Side-chain swaps in a nanobody against UPF0122 protein F8154_07075

The target was UPF0122 protein F8154_07075 from Bacillota: MIEKTIKISMLYDFYSPLLTERQRDIIDYYYNQDFSLGEIAEIFSISRQAVYDTIKRTEKIMYEYEERLKLIELYSSRAETIKKTFIQVEQLDKLIKKNAPKEELEEEIRVIKILLTDIHN

The starting nanobody, numbered sequentially along its chain, was: EVQLVESGGGLVQAGGSLRLSCAASGYRNPIRLMGWYRQAPGKQRVVVASINYDGIATYPDSVKGRFTISRDNAKNTVYLQMNSLKPEDTAVYYCAKFAGFFSGRVTHWGQGTQVTVSS

Folding the sequences together gives this model.
């Protein structure tokens, strides 16, 4: 459930421009604003089941967009590399402060260069 | 109903440090992006830190290097460590929950906690 909710929230951030206004609004109320199905049903003057059906249909549509466009996959790969790069920069800073041997500094710099090349690609 | 509760504000001497906390409750969905805003008297509320679910943080130049945001995803709690405080940091500090991962739209605010930095 938690993993699904996170995935749906990311799908929405990338693909909401491709959704209808109603689909965007219902997903936003439910996942981003934490409205209940009943509250959303009241807002749109439709049944709880209709809200649920719209949510499920919209989720499927967004998953289909990700299968074709892979925007979350691309973002996740780059975000992971950026995070690794920051960790290695912090490690380099620690090595400098400890007056570590030149060879250790050079190796850490080499690792950072590799990570930066991955971000560009 | 989502509630954000700030704590840790107070009076501190210039050059000192404070750590603010913001606990989120009443949510059904994991909170993806959270942040801290501040509002000095007579001024607009401005962002001073944000952090996403993956721990990636963003800061404006005015506080970069002095402020550090962190989060505990298990508790949906965020922290703001404020070091080398200056009188111009005096403000009411607000916790904010954003829509989604990348939106700058705030969906919920805390009540605010006063930070006063004396010279």
């Amino acid at each position: 459930m938690i993993e699904k909710t996170i995935k749906i929230s990311m799908l929405y951030d990338f693909y909401s421009p491709l959704l209808t206004e109603r689909q965007r609004d219902i997903i936003d109320y439910y996942y981003n604003q934490d409205f209940s199905l009943g509250e959303i049903a009241e807002i749109f003057s439709i049944s709880r089941q209709a809200v649920y059906d719209t949510i499920k249909r919209t989720e499927k549509i967004m998953y289909e967009y990700e299968e074709r466009l892979k925007l979350i996959e691309l973002y996740s790969s780059r975000a992971e590399t950026i995070k690794k790069t920051f960790i290695q920069v912090e490690q380099l800073d620690k090595l400098i402060k400890k007056n570590a041997p030149k060879e250790e500094l050079e190796e850490e710099i080499r690792v950072i260069k590799i990570l930066l090349t991955d971000i560009h690609n | 109903e989502v509630q954000l509760v700030e704590s840790g504000g107070g009076l501190v001497q210039a050059g000192g440090s404070l750590r603010l906390s913001c606990a989120a409750s009443g949510y059904r969905n994991p909170i993806r992006l959270m942040g801290w805003y501040r509002q000095a008297p007579g001024k607009q509320r401005v962002v001073v830190a944000s952090i996403n679910y993956d721990g990636i943080a963003t800061y404006p130049d005015s506080v970069k290097g002095r402020f550090t945001i962190s989060r505990d995803n298990a508790k949906n709690t965020v922290y703001l460590q404020m070091n080398s405080l200056k009188p111009e940091d005096t403000a009411v500090y607000y916790c904010a929950k954003f829509a989604g991962f990348f939106s700058g739209r705030v969906t919920h605010w805390g009540q605010g906690t006063q930070v006063t930095v004396s010279s």

All structures and binding effects here were model predictions, and experiments might show otherwise.

The first trial, p.Asn29His in CDR1, left predicted affinity about the same. Histidine kept hydrogen bonds to target Tyr30 and Asp34 and traded the one to Tyr31 for packing against both tyrosines, while binder Arg28 lost touch with Tyr30. Gains and losses apparently balanced, and the starting design remained the parent sequence, the best so far and the base for further swaps.

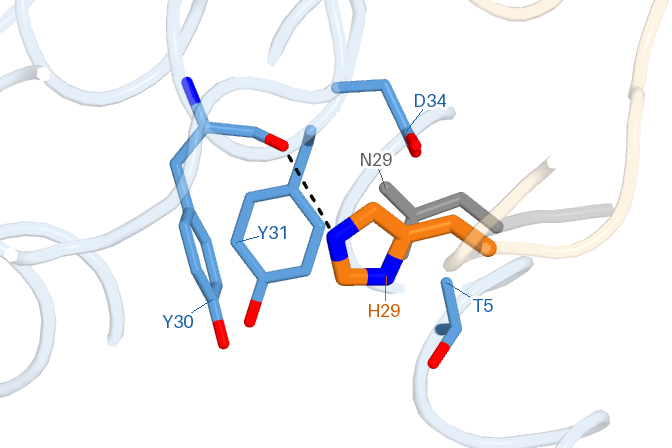
The p.Asn29His swap, with the old side chain gray, the new one orange, and target Thr5, Tyr30, Tyr31 and Asp34 blue. These views use one predicted model apiece and draw its polar contacts as dashes; the text follows the consensus of the predictions, so the two can differ.

In CDR3, p.Gly100Ile was predicted to impair binding. Glycine had only grazed target Ser9, Asp13 and Asn32, and the variant could not be placed reliably. A branched side chain may have lacked room there.

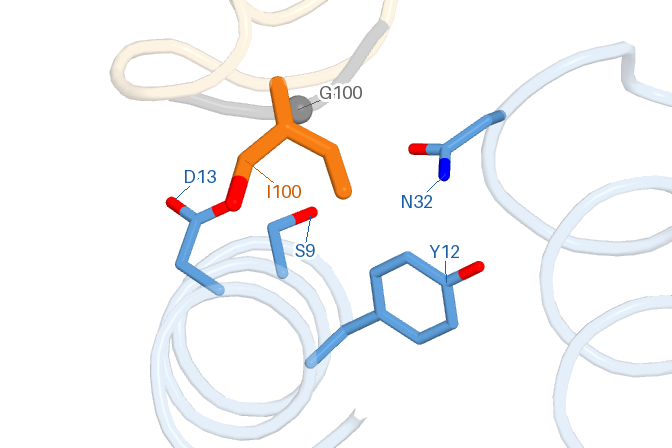
The p.Gly100Ile swap beside target Ser9, Tyr12, Asp13 and Asn32.

Predicted affinity was also lower with p.Asn29Ile + p.Phe101Trp. In CDR3, Phe101 had rested on target Ile6, Ser9 and Met10, where tryptophan might have been too bulky. With no dependable model of the complex, neither swap could be singled out.

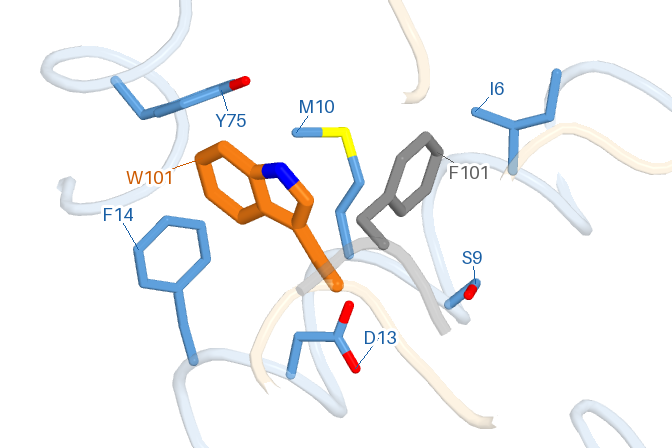
The p.Phe101Trp swap, overlaid on the parent's pose, near target Ile6, Ser9, Met10 and Asp13.

The pair p.Pro30Trp + p.Gly100His lowered predicted affinity. Pro30 in CDR1 had packed against target Ile2 and Thr5. Both swaps put aromatic rings in place of compact residues, but the binding geometry was too uncertain to show their effects.

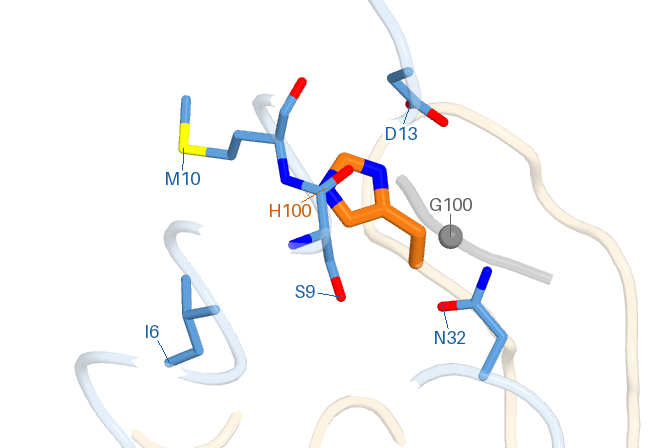
The p.Gly100His swap among target Ser9, Met10, Asp13 and Asn32.

The CDR1 combination p.Asn29His + p.Arg32Leu was predicted to improve binding greatly. Binder Arg32 had hydrogen-bonded to target Ser9, Asn32 and the Tyr31 backbone, whereas leucine packed against Thr5 and Ile6. Since His29 alone had changed little, leucine probably drove the gain, perhaps because this helical surface suited a nonpolar group better than a charge that is costly to remove from water. Both swaps entered the parent sequence.

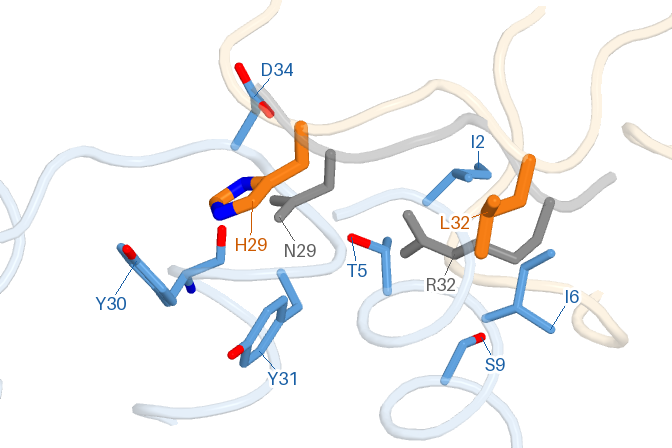
The p.Asn29His + p.Arg32Leu swaps with target Thr5, Ile6, Ser9, Tyr30, Tyr31 and Asp34.

With p.Arg28Asn + p.Ala99His, predicted affinity was far lower. Arg28 in CDR1 had lain against target Asp34 and Ser36 and formed a salt bridge with Glu39, while Ala99 in CDR3 had touched target Asn32. Short, neutral asparagine could not replace that bridge, though no trustworthy pose emerged to establish the cause.

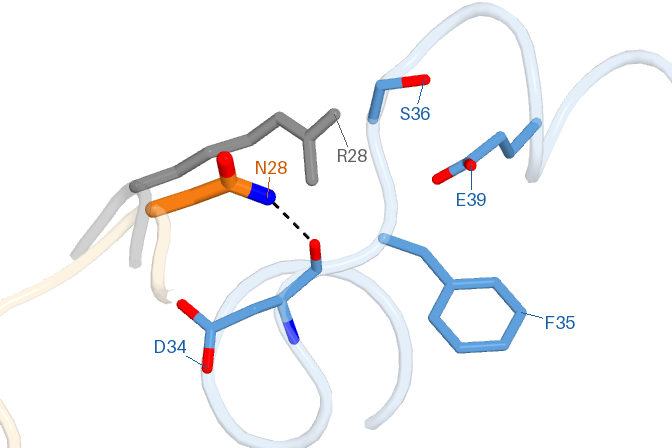
The p.Arg28Asn swap near target Asp34, Phe35, Ser36 and Glu39.

The swap p.Leu32Ile raised predicted affinity and was carried forward. Isoleucine met the same target residues, Thr5 and Ile6, while binder Phe101 exchanged a backbone hydrogen bond to target Ser9 for packing. Branching closer to the backbone may have fitted the helix better, but the contacts gave no clear explanation.

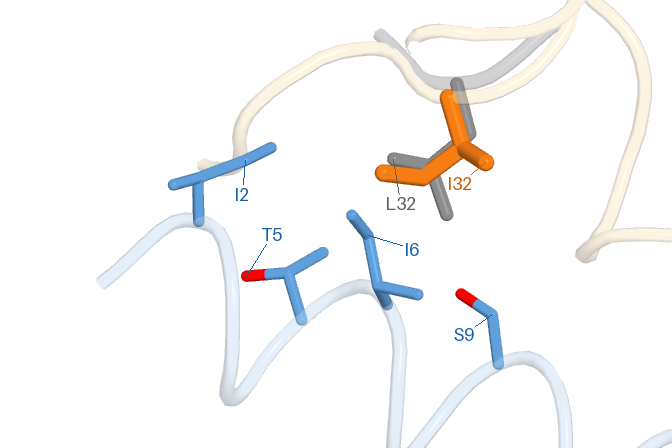
The p.Leu32Ile swap against target Ile2, Thr5, Ile6 and Ser9.

The trial of p.Tyr27Met + p.Arg28Tyr gave lower predicted affinity. CDR1 position 27 only brushed target Asp34 with either residue. Tyr28 packed along the target loop from Asp34 to Ser36 but had no charge to offer Glu39, making the missing salt bridge a plausible cause.

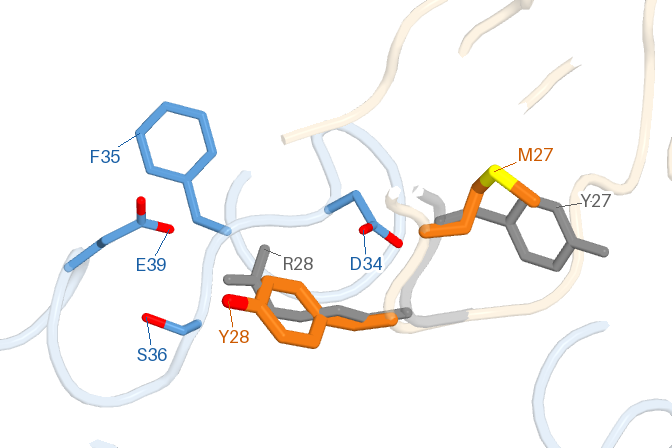
The p.Tyr27Met + p.Arg28Tyr swaps beside target Asp34, Phe35, Ser36 and Glu39.

Together, p.Pro30Tyr + p.Gly100Tyr were predicted to impair binding severely. Tyr30 of the binder retained proline's contacts with target Ile2 and Thr5 but not Met1. Tyr100 gained packing and a hydrogen bond with target Tyr12, yet lost glycine's backbone bond to Asn32. The bridge from binder Arg28 to Glu39 also disappeared, suggesting that the added bulk disturbed the wider interface.

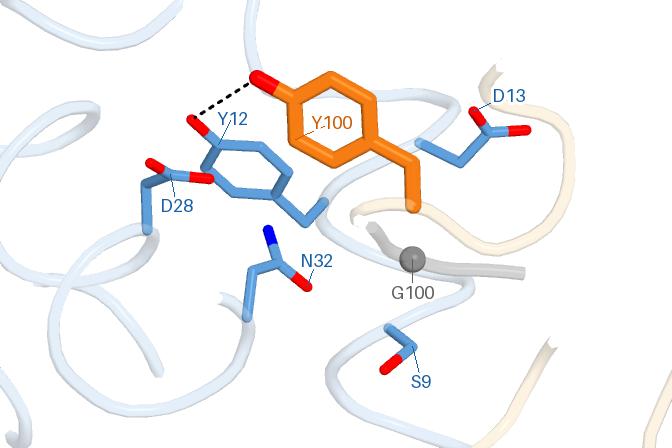
The p.Gly100Tyr swap among target Ser9, Tyr12, Asp13, Asp28 and Asn32.

Predicted affinity fell sharply with p.Gly100Asp + p.Ser103Asn in CDR3. Asp100 gave up the backbone bond to target Asn32 and brought a negative charge close to target Asp13. That residue lost its hydrogen bond to the binder's Phe102 backbone and its faint contact with position 103. Repulsion between the carboxylates was a likely contributor.

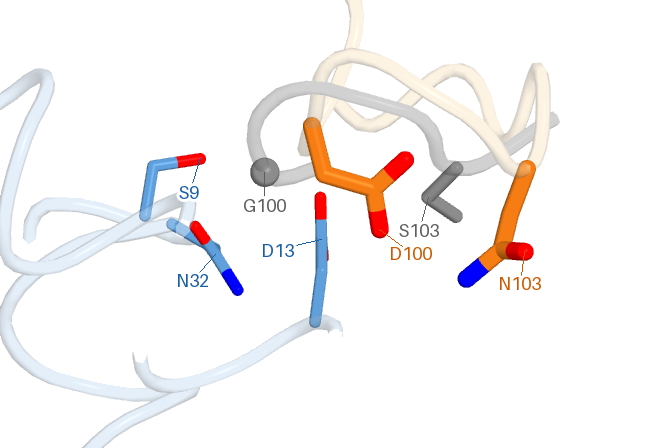
The p.Gly100Asp + p.Ser103Asn swaps near target Ser9, Asp13 and Asn32.

For p.His29Met + p.Arg105Gln, predicted affinity was much lower. Methionine still packed against target Tyr31 and Asp34 but lost histidine's contacts with Tyr30. In CDR3, glutamine made no lasting contact where Arg105 had paired with target Asp28, and binder Arg28 moved its salt bridge from Glu39 to Asp34. Either swap could have been responsible.

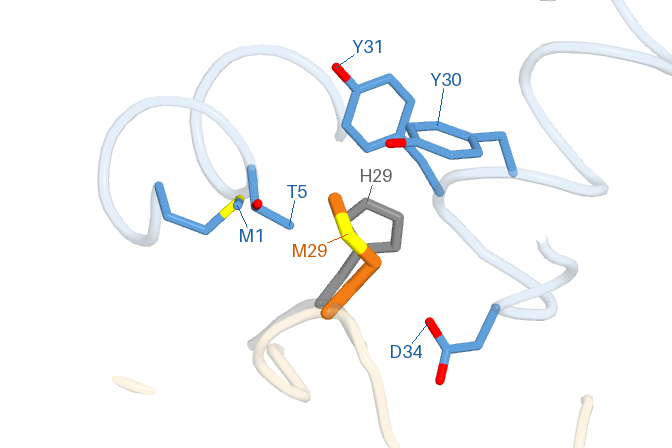
The p.His29Met swap with target Met1, Tyr30, Tyr31 and Asp34.

Alone, p.His29Ile made little difference to predicted binding and was not kept. Isoleucine preserved packing against target Tyr30, Tyr31 and Asp34 without the hydrogen bond to Tyr30, so filling this site seemed to matter more than polarity. Binder Arg28 also lost its bridge to Glu39, a sign that this pairing was not indispensable.

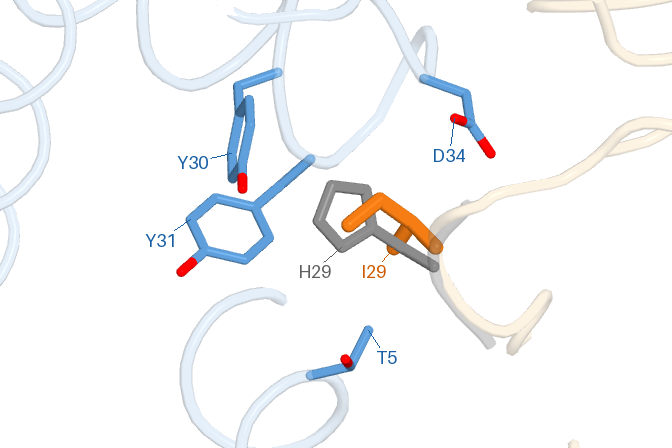
The p.His29Ile swap beside target Thr5, Tyr30, Tyr31 and Asp34.

The double swap p.Arg28Lys + p.Tyr53Lys was predicted to impair binding greatly. Lysine kept the charge at position 28 but lacked arginine's broad hydrogen-bonding group, while in CDR2 it replaced a ring that had touched nonpolar target Ile2. The variant had no convincing placement, so both explanations stayed tentative.

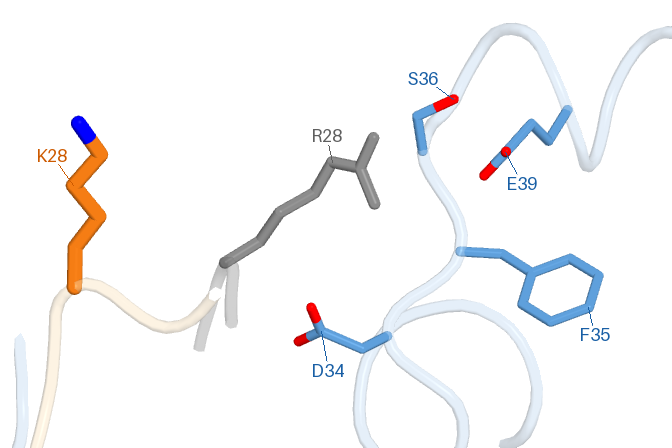
The p.Arg28Lys swap, overlaid on the parent's pose, near target Asp34, Ser36 and Glu39.

By itself, p.Ala99His lowered predicted affinity. Alanine had simply rested on target Asn32, whereas histidine also reached Tyr12 and hydrogen-bonded to Asp28 and Asn32. Binder Gly100, however, lost its backbone bond to Asn32. The new contacts may have come at the price of crowding the loop.

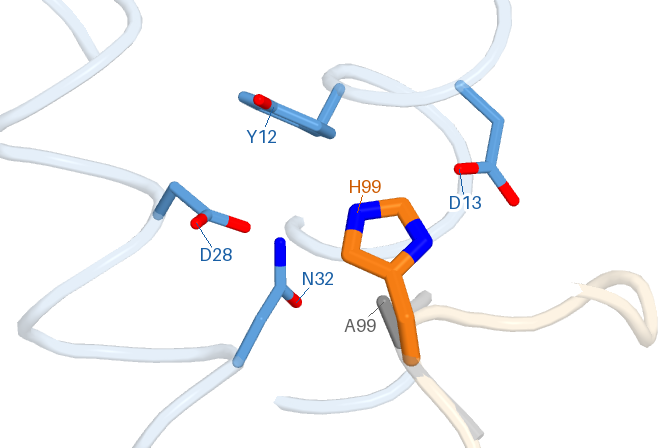
The p.Ala99His swap among target Tyr12, Asp13, Asp28 and Asn32.

Predicted affinity was higher with p.Tyr53Val + p.Phe101Tyr, and both joined the parent sequence. Position 53 shifted its packing from target Ile2 to Ile6, while Tyr101 kept phenylalanine's contacts with Ile6, Ser9, Met10 and Asp13. Binder Ile32 and Thr107 gained packing against target Ser9 and Asn32, respectively, though Phe102 stopped packing against Asp13. The interface may have settled more snugly, but neither swap could be credited separately.

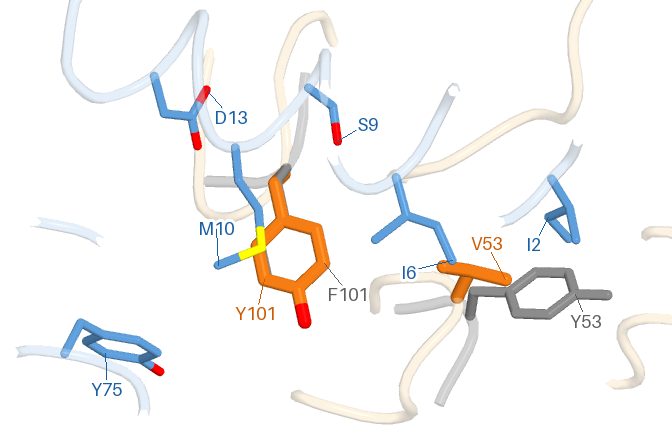
The p.Tyr53Val + p.Phe101Tyr swaps with target Ile2, Ile6, Ser9, Met10 and Asp13.

The CDR3 swap p.Phe102Ile left predicted affinity essentially unchanged and was not adopted. Isoleucine lost contact with target Phe14 but kept the packing against Tyr75 and the backbone bond to Asp13, so an aromatic ring appeared optional.

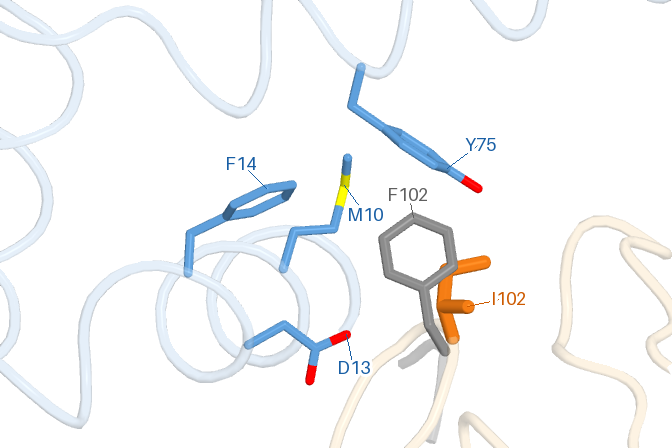
The p.Phe102Ile swap near target Met10, Asp13, Phe14 and Tyr75.

Modelled binding was likewise about level with p.Val53His, so valine stayed. Histidine touched target Ile2 as well as Ile6, with the extra packing perhaps offset by partial burial of a polar ring.

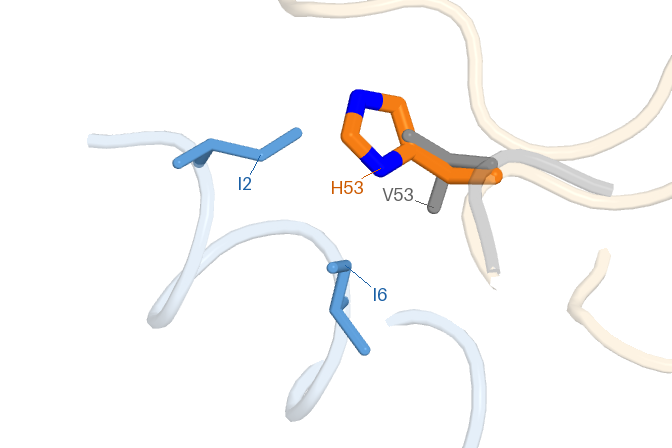
The p.Val53His swap beside target Ile2 and Ile6.

On the updated parent sequence, p.Ala99His was again predicted to impair binding. Histidine packed against target Tyr12 and Asn32 without forming its earlier hydrogen bonds. Binder Gly100 kept its backbone bond this time, so poor accommodation of the larger, polar side chain seemed a better explanation for both results.

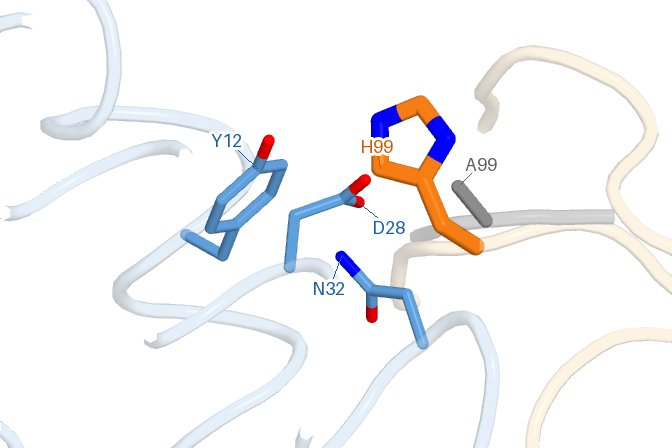
The p.Ala99His swap with target Tyr12, Asp28 and Asn32.

The trial of p.Arg28Met + p.Ile56Val gave far lower predicted affinity. Methionine lay along target Asp34 to Ser36 but lacked arginine's salt bridge to Glu39 and its side-chain hydrogen bond to the Asp34 backbone. Binder Ile32 and Thr107 also lost their recently gained packing. In CDR2, position 56 gave up only a marginal contact with target Tyr75, which pointed toward position 28 without isolating it.

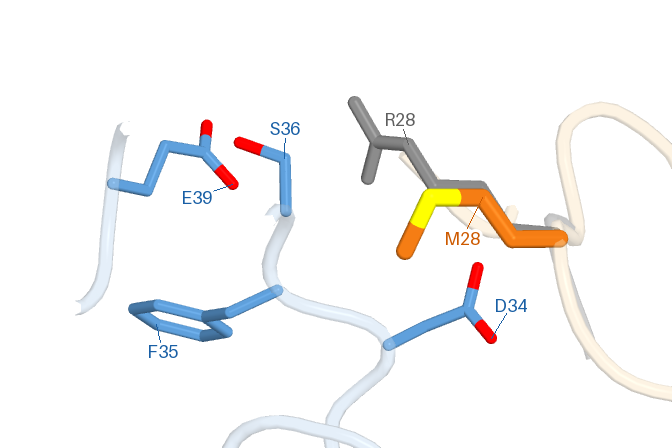
The p.Arg28Met swap near target Asp34, Phe35, Ser36 and Glu39.

The best design overall carried p.Asn29His + p.Arg32Ile + p.Tyr53Val + p.Phe101Tyr. Its predicted affinity was far higher than that of the start, and its interface was modelled with moderate confidence.

Its sequence was: EVQLVESGGGLVQAGGSLRLSCAASGYRHPIILMGWYRQAPGKQRVVVASINVDGIATYPDSVKGRFTISRDNAKNTVYLQMNSLKPEDTAVYYCAKFAGYFSGRVTHWGQGTQVTVSS

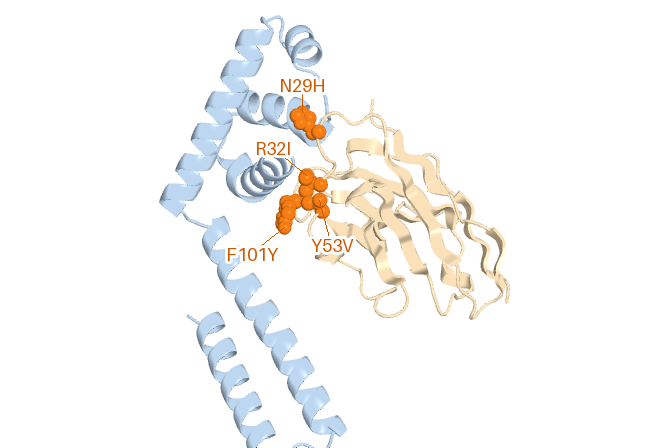
The whole final complex, with the target pale blue, the binder pale orange and side chains that differ from the start as orange spheres.

Against this target, the predictions favored nonpolar packing on the helix bearing Thr5, Ile6, Ser9 and Met10. The clearest preference was for an aliphatic residue at binder position 32, with isoleucine ahead of leucine, supported by Pro30 and the combination of Val53 and Tyr101. They also favored keeping binder Arg28 by target Asp34 and Glu39, and Arg105 by target Asp28, although these arginines were only ever replaced alongside another swap. Binder position 29 accepted asparagine, histidine or isoleucine, position 53 valine or histidine, and position 102 phenylalanine or isoleucine. Beside target Asn32, the models preferred the binder's small Ala99 and Gly100. Bulk at those positions was best avoided even when it added contacts, as, probably, was a negative charge near target Asp13.